# Antibody edits at the surface of an anti-sigma factor antagonist

A binding site that mixes charged and nonpolar side chains poses two chemical problems. Charged groups give up water when buried and need polar partners in return, while nonpolar surfaces need a close fit. The target here, an anti-sigma factor antagonist from Bacteroidales, presents both to an antibody Fv. All structures and binding effects are computed predictions, not experimental measurements.

Target sequence: MTMVIKLQEKEGIKIARLAELSRFTLSITEEIKNELKPLLSIPKTKLILDLEDITFIDSSGIGCIISLVKTAKSNDSTFKICCLNKDVATVFDLLHLQMILDIYPDVEAGIQSFRE

Starting antibody: VH: QVQLQQSGPRLVRPSQTLSLTCAISGDSVSSSRNDWNWIRQSPSRGLEWLGYTYYRSSWNNDYAVSVKSRITVNPDTSRNQFTLQLNSVTPEDTALYYCAREDQTFGFDYWGQGTLVTVSS VL: QSALTQPASVSGSPGQSITISCTGTSSAKLLHKHFSWYQQHPDKAPKVLLYYVKYRASGVSSRFSGSKSGNTASLTISGLQAEDQADYHCSSVTLGGLEVFGGGTKLTVL

Co-folded model of the target and the binder:
Amino acid sequence: MTMVIKLQEKEGIKIARLAELSRFTLSITEEIKNELKPLLSIPKTKLILDLEDITFIDSSGIGCIISLVKTAKSNDSTFKICCLNKDVATVFDLLHLQMILDIYPDVEAGIQSFRE
Amino acid sequence: QVQLQQSGPRLVRPSQTLSLTCAISGDSVSSSRNDWNWIRQSPSRGLEWLGYTYYRSSWNNDYAVSVKSRITVNPDTSRNQFTLQLNSVTPEDTALYYCAREDQTFGFDYWGQGTLVTVSS
Amino acid sequence: QSALTQPASVSGSPGQSITISCTGTSSAKLLHKHFSWYQQHPDKAPKVLLYYVKYRASGVSSRFSGSKSGNTASLTISGLQAEDQADYHCSSVTLGGLEVFGGGTKLTVL
Repeated sequence: MTMVIKLQEKEGIKIARLAELSRFTLSITEEIKNELKPLLSIPKTKLILDLEDITFIDSSGIGCIISLVKTAKSNDSTFKICCLNKDVATVFDLLHLQMILDIYPDVEAGIQSFRE
Repeated sequence: QVQLQQSGPRLVRPSQTLSLTCAISGDSVSSSRNDWNWIRQSPSRGLEWLGYTYYRSSWNNDYAVSVKSRITVNPDTSRNQFTLQLNSVTPEDTALYYCAREDQTFGFDYWGQGTLVTVSS
Repeated sequence: QSALTQPASVSGSPGQSITISCTGTSSAKLLHKHFSWYQQHPDKAPKVLLYYVKYRASGVSSRFSGSKSGNTASLTISGLQAEDQADYHCSSVTLGGLEVFGGGTKLTVL
């Protein structure tokens, strides 16, 4: 299986989608960090991680997301997440991640959030 | 255009099984993006979610606690429809029954026309 | 008894704004952002108005807006019109993934 991060840009905002992949677990976390941390290390970067295809996430995936949040904050960059299905949203709510993550229902809502 | 068309009996005797069918056009019951629900409505209880079936690598179900001992929701991929079976009905099961598609983001975005089912002797 | 409580009825005059509340019970554990609102005219199926607390479904007038504070979601209808007379239902999702509806609110436009 080839894991693919599909990156696009709209209105100066980078949109990274974990396409054709349903599980956000240890097997892919290194590739995700290697691709996205360099982007977030550039000051003022705006990044939306689109999880539309993800139906399962474990502690390794959560750790990966937290690492991206920290990288963004350390570099004055903004990291947002969208498109959580109910199972993933449940994990996030049980761990109280909504307190540190900016989460939107879809990509358009995430883009709109940068406009104010 | 997505459309949901319901069929099934309007009168069921107590202790029997209520069976309803929801035929889908414009979408596939096996789509991994959408969940296929039954919801009923009565003056005393308002809208009441009963349960759904959905496909994620395999077929899955979840059911409301109030009915989960009596309910089954099944897909039929060959006819592109899904069904409700509610066993051992009582007059408290009298209601207007809806099928509905649930989008992960937009909620219940398409509804059937409704079937009023009366449970009485 | 629903995990979501709505007022049984509200009323308003044309042109006014009204707000309908939807409050999770103290024992309910609900997803923070999965609140939706449905409009239902007599003899019709419900139609989604708002999802994810505040985002409008396609074709829904900007007169409809949503918000949430704590366990209470609110639907606000501004510029009230006769066609807004309907039943309004809120819904949410429990941490166990189960859907729940409020008891519904009948809006009368005077």

Numbering is sequential along each chain and follows no antibody scheme. Antibody residues are marked heavy or light. Each candidate is compared with the template, the best design so far.

## Light E99N

The first candidate, light E99N in CDR-L3, ranks higher than the starting antibody and becomes the template. The glutamate forms a salt bridge with target K86, a helix residue, and the asparagine replaces it with a hydrogen bond. Heavy D35 also loses its salt bridge to that lysine.

Why might fewer salt bridges help? Target K86 initially pairs with heavy D35, heavy E102 and light E99 together. A neutral amide plausibly eases the crowding of negative charge while still offering the lysine an oxygen.

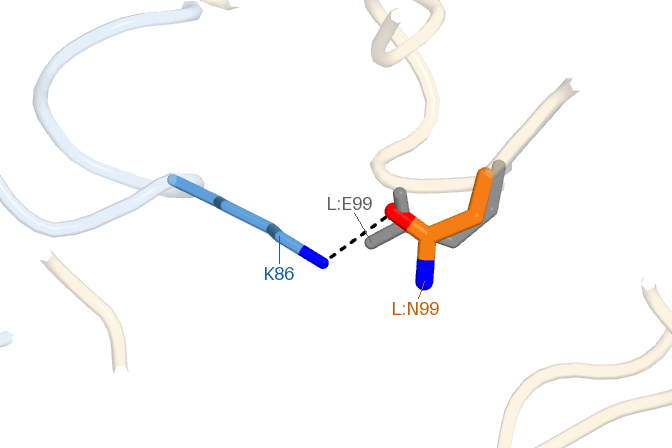
Light E99N beside target K86, with the old side chain gray, the new one orange and the target blue. Here and below, any dashes link polar atoms that lie close in one sampled model; the description keeps to bonds found in a majority of the models.

## Light Y55S

Light Y55S, in CDR-L2, is predicted to weaken binding greatly, so the template keeps its tyrosine. The ring rests against target P105 and A109, whereas the serine candidate cannot be placed reliably on the target. Serine is probably too small to cover this nonpolar patch.

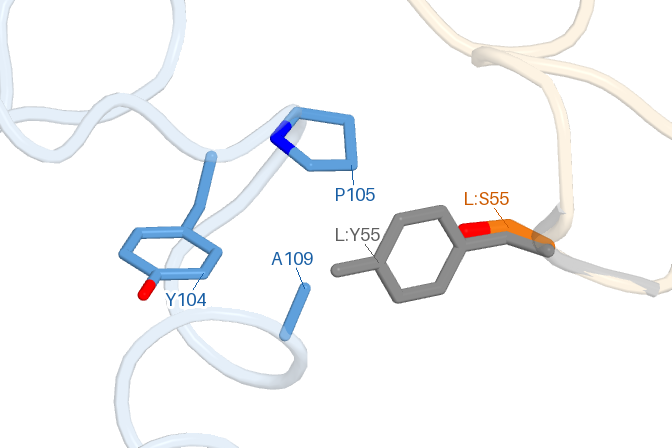
Light Y55S laid onto the template's pose, with target Y104, P105 and A109.

## Light L31N

The calculation strongly disfavors light L31N in CDR-L1, and the edit is dropped. Leucine lies along a target helix, touching A89, T90 and D93. With asparagine, the binding geometry is uncertain. The two side chains are similar in size, which suggests that the cost comes from putting a polar amide against the methyl groups of the target's alanine and threonine.

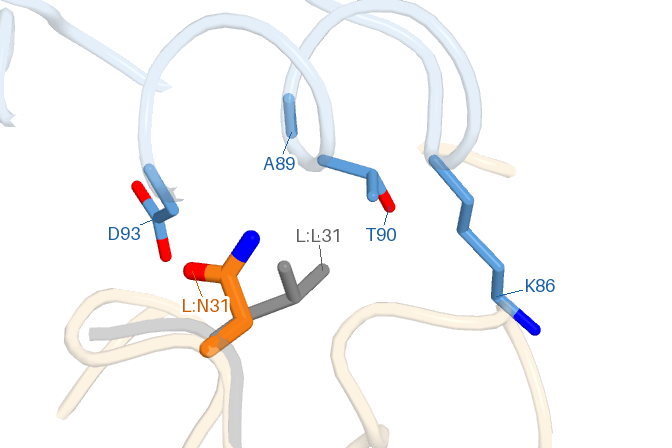
Light L31N overlaid on the template's pose, with target K86, A89, T90 and D93.

## Light Y52D

With light Y52D in CDR-L2, the candidate ranks far lower and is set aside. The tyrosine leans on target Y104 and P105, where a strand gives way to a loop. No dependable complex emerges for aspartate. A short, strongly hydrated carboxylate is likely a poor substitute for an aromatic face against these rings.

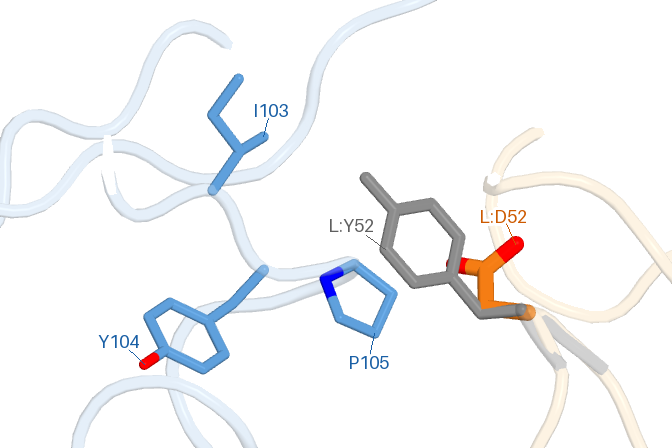
Light Y52D placed on the template's pose, with target I103, Y104 and P105.

## Light L31R

Light L31R is expected to reduce affinity sharply, and leucine stays. The arginine candidate has no trustworthy arrangement to compare with leucine's fit against target A89, T90 and D93. Arginine could in principle pair with that aspartate, yet it fares badly, as asparagine does. Together the two edits suggest that this position needs a compact nonpolar side chain.

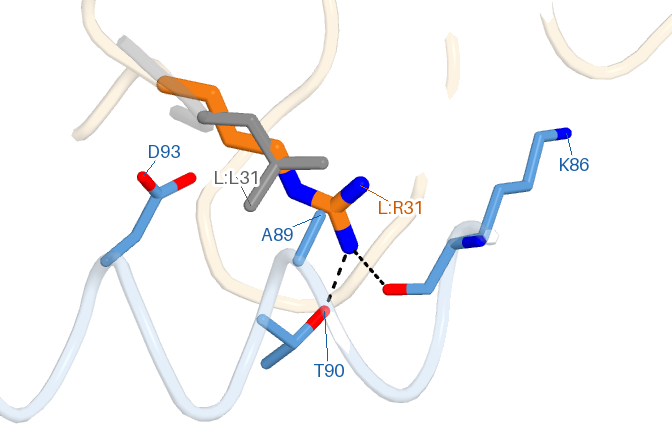
Light L31R near target K86, A89, T90 and D93.

## Light V93A

Light V93A, in CDR-L3, is predicted to strengthen binding and is carried forward. Valine presses against target K86, while alanine only grazes it. Other residues now engage the lysine: light L31 and light H34 make contact, and the backbone of light G97 forms a hydrogen bond to it. Light L31 gives up its contact with target D93.

The smaller side chain may let the surrounding loops settle more closely around the lysine. An edit should therefore be read through its neighbors' contacts as well as its own.

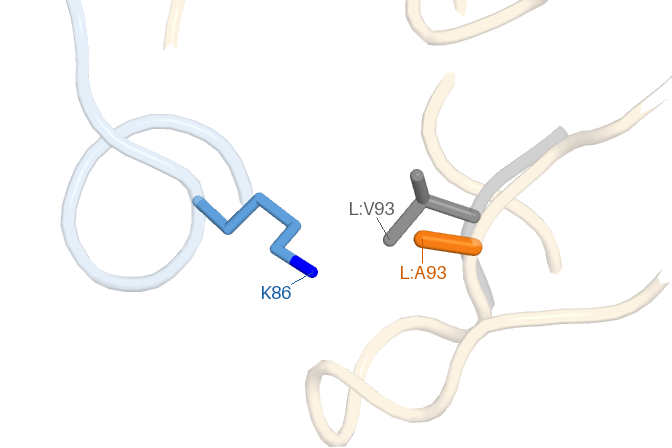
Light V93A beside target K86.

## Light Y55M

The light Y55M candidate ranks far below the template, which is retained. Tyrosine's contacts with target P105 and A109 give way to an unreliable model of the complex. Methionine is sizable and nonpolar, but like serine it lacks a ring. The likely requirement is the flat, rigid aromatic surface that often suits proline.

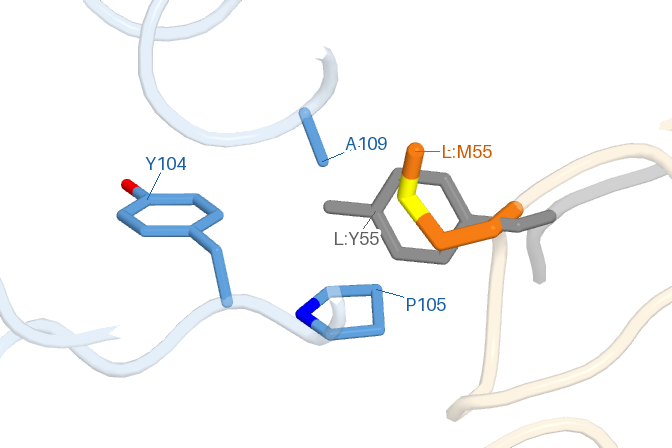
Light Y55M with target Y104, P105 and A109.

## Light L30T

Light L30T, in CDR-L1, is heavily disfavored by the calculation and is not kept. Leucine only brushes target D93, and the threonine candidate's placement is uncertain, so direct contacts do not explain the result. One possibility is that the leucine supports the loop shape that presents light L31 and light H32.

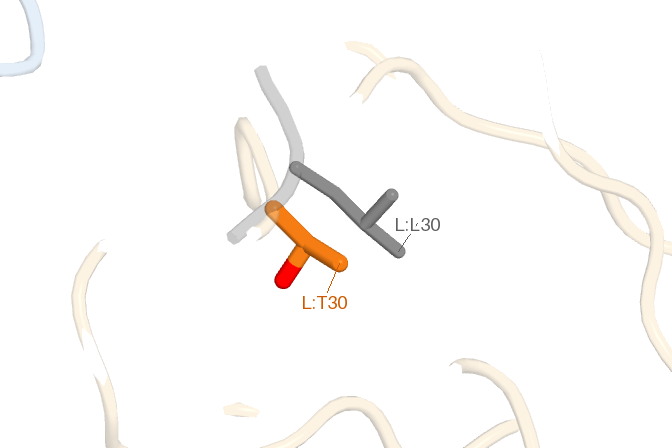
Light L30T, with no target residue close enough to be drawn.

## Heavy F106Y

Heavy F106Y, in CDR-H3, is expected to enhance affinity, and it joins the template. Phenylalanine scarcely reaches target D106, a loop residue, whereas tyrosine forms a hydrogen bond with it. The edit keeps the ring and adds only a hydroxyl, so the gain probably comes from giving the aspartate a donor.

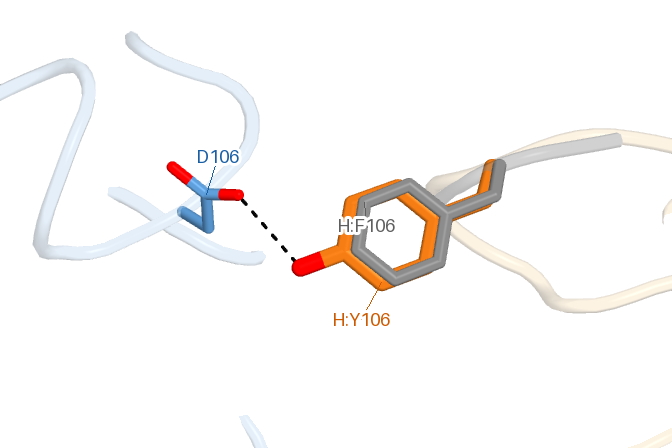
Heavy F106Y beside target D106.

## Light H32R

Light H32R, in CDR-L1, leaves the ranking essentially unchanged, and the template keeps histidine. The histidine residue hydrogen-bonds through its backbone to target D93 and touches target Q98. Arginine preserves both interactions. It adds a salt bridge and close contact with target D93, a hydrogen bond to that residue's backbone, and hydrogen bonds to target H96 and Q98.

The richer network brings no clear advantage. The cost of dehydrating and ordering a long, charged side chain may cancel what the new bonds provide.

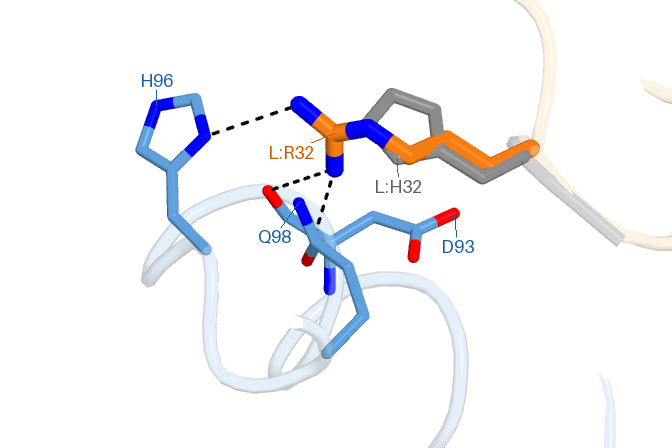
Light H32R with target D93, H96 and Q98.

## Heavy Y106R

The calculation favors heavy Y106R, making this candidate the template. Tyrosine's hydrogen bond to target D106 becomes a salt bridge, with the arginine also lying against the aspartate. Next door, heavy T105 gains a hydrogen bond to the backbone of target P105, and heavy D35 regains its salt bridge with target K86.

From phenylalanine through tyrosine to arginine, this position improves as it goes from nonpolar to a neutral donor to a cation. That order suggests that complementing the aspartate's charge matters more here than keeping a ring.

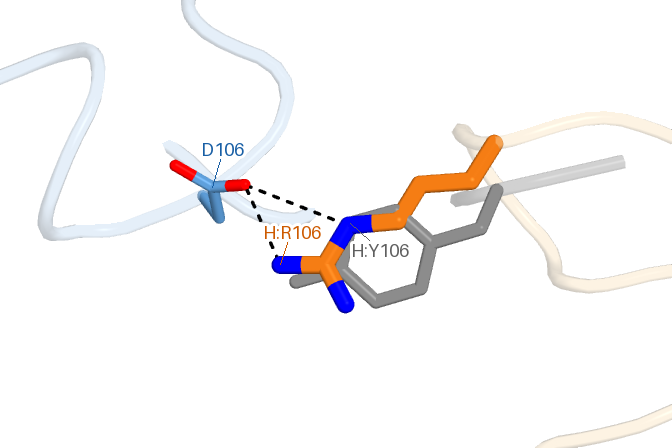
Heavy Y106R beside target D106.

## Light Y52S

A large loss of affinity is predicted for light Y52S, so tyrosine remains. Serine still touches target P105 but no longer reaches target Y104, and the antibody shifts on the target. Other interactions disappear too: the salt bridge from heavy D35 to target K86, the contact of light L95 with target L94, and the backbone hydrogen bond from light G96 to target T90. Taken with the aspartate result, this suggests that the ring helps seat the whole antibody.

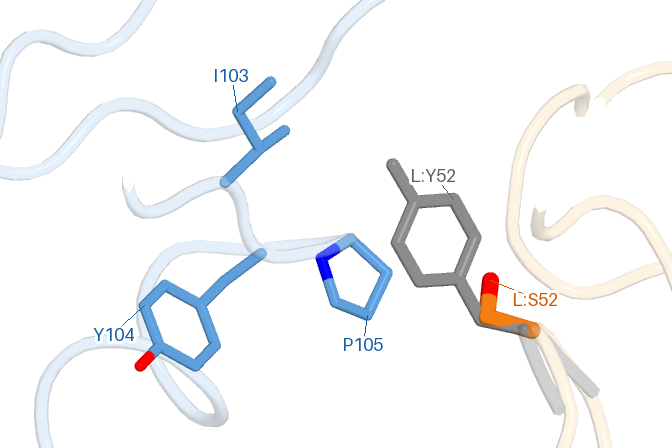
Light Y52S with target I103, Y104 and P105.

## Heavy T105A

Heavy T105A, in CDR-H3, ranks lower and is not adopted. Alanine maintains contact with target P105 but has no hydroxyl to bond to its backbone. The salt bridge between heavy D35 and target K86 is also lost. Threonine thus appears to supply a polar anchor that nonpolar contact alone does not replace.

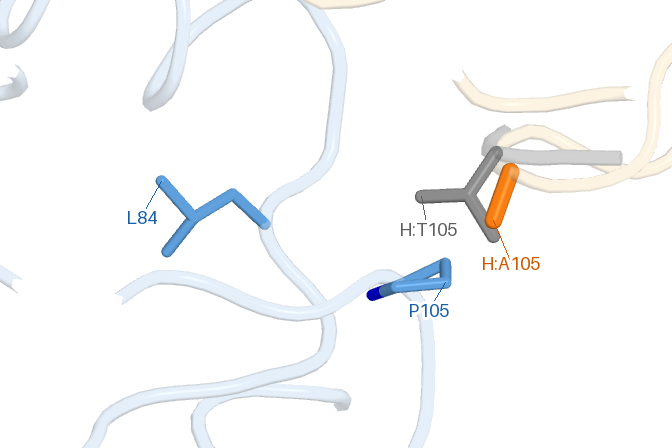
Heavy T105A with target L84 and P105.

## Heavy R106K

Predicted binding is about the same with heavy R106K, so the template retains arginine. Lysine reproduces both the close contact and the salt bridge with target D106. The useful feature seems to be a positive charge on a long side chain, which either residue provides.

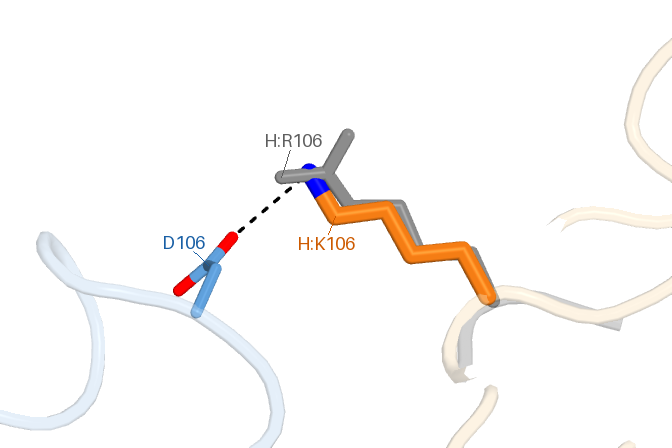
Heavy R106K beside target D106.

## Light H32R with heavy R106 present

Made on the template that now carries heavy R106, light H32R again ranks about level, and histidine stays. As before, arginine keeps the backbone hydrogen bond to target D93 and the contact with target Q98, while adding a salt bridge to D93 and hydrogen bonds to target D93, H96 and Q98. The extra contacts again fail to translate into a higher rank.

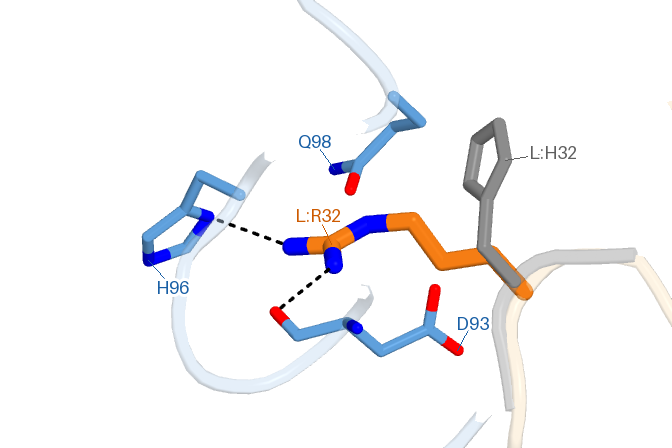
Light H32R near target D93, H96 and Q98.

## The resulting design

The best design combines light E99N, light V93A and heavy F106R, the last reached by way of tyrosine. It ranks far higher than the starting antibody, and its interface is predicted with confidence.

Final antibody: VH: QVQLQQSGPRLVRPSQTLSLTCAISGDSVSSSRNDWNWIRQSPSRGLEWLGYTYYRSSWNNDYAVSVKSRITVNPDTSRNQFTLQLNSVTPEDTALYYCAREDQTRGFDYWGQGTLVTVSS VL: QSALTQPASVSGSPGQSITISCTGTSSAKLLHKHFSWYQQHPDKAPKVLLYYVKYRASGVSSRFSGSKSGNTASLTISGLQAEDQADYHCSSATLGGLNVFGGGTKLTVL

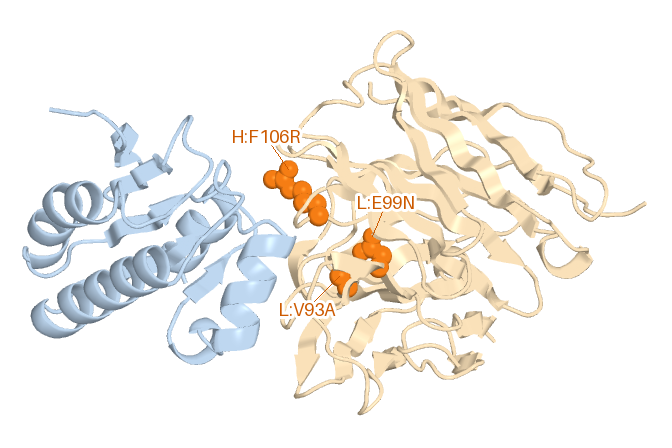
The whole final complex, with the target pale blue, the antibody pale orange and the side chains that differ from the start as orange spheres.

## What this target wants from a binder

Around target K86, the predictions favor a roomy polar pocket. Heavy D35 and heavy E102 supply negative charge, light N99 a neutral amide and light G97 a backbone partner, while the small light A93 appears to leave space. Target D106 is best matched by arginine or lysine at heavy position 106, with the hydroxyl of heavy T105 bonding to the adjacent target backbone.

The largest predicted losses come from replacing aromatic and nonpolar residues of the light chain. The calculation favors tyrosines at light positions 52 and 55, covering target Y104, P105 and A109, and leucine at light position 31 against the target helix. It also prefers leucine to threonine at light position 30, despite little direct contact.

The predictions argue against removing those rings, making those leucines polar, or crowding target K86 with another acid or extra bulk. They also give no reason to trade light H32 for arginine simply to gain contacts.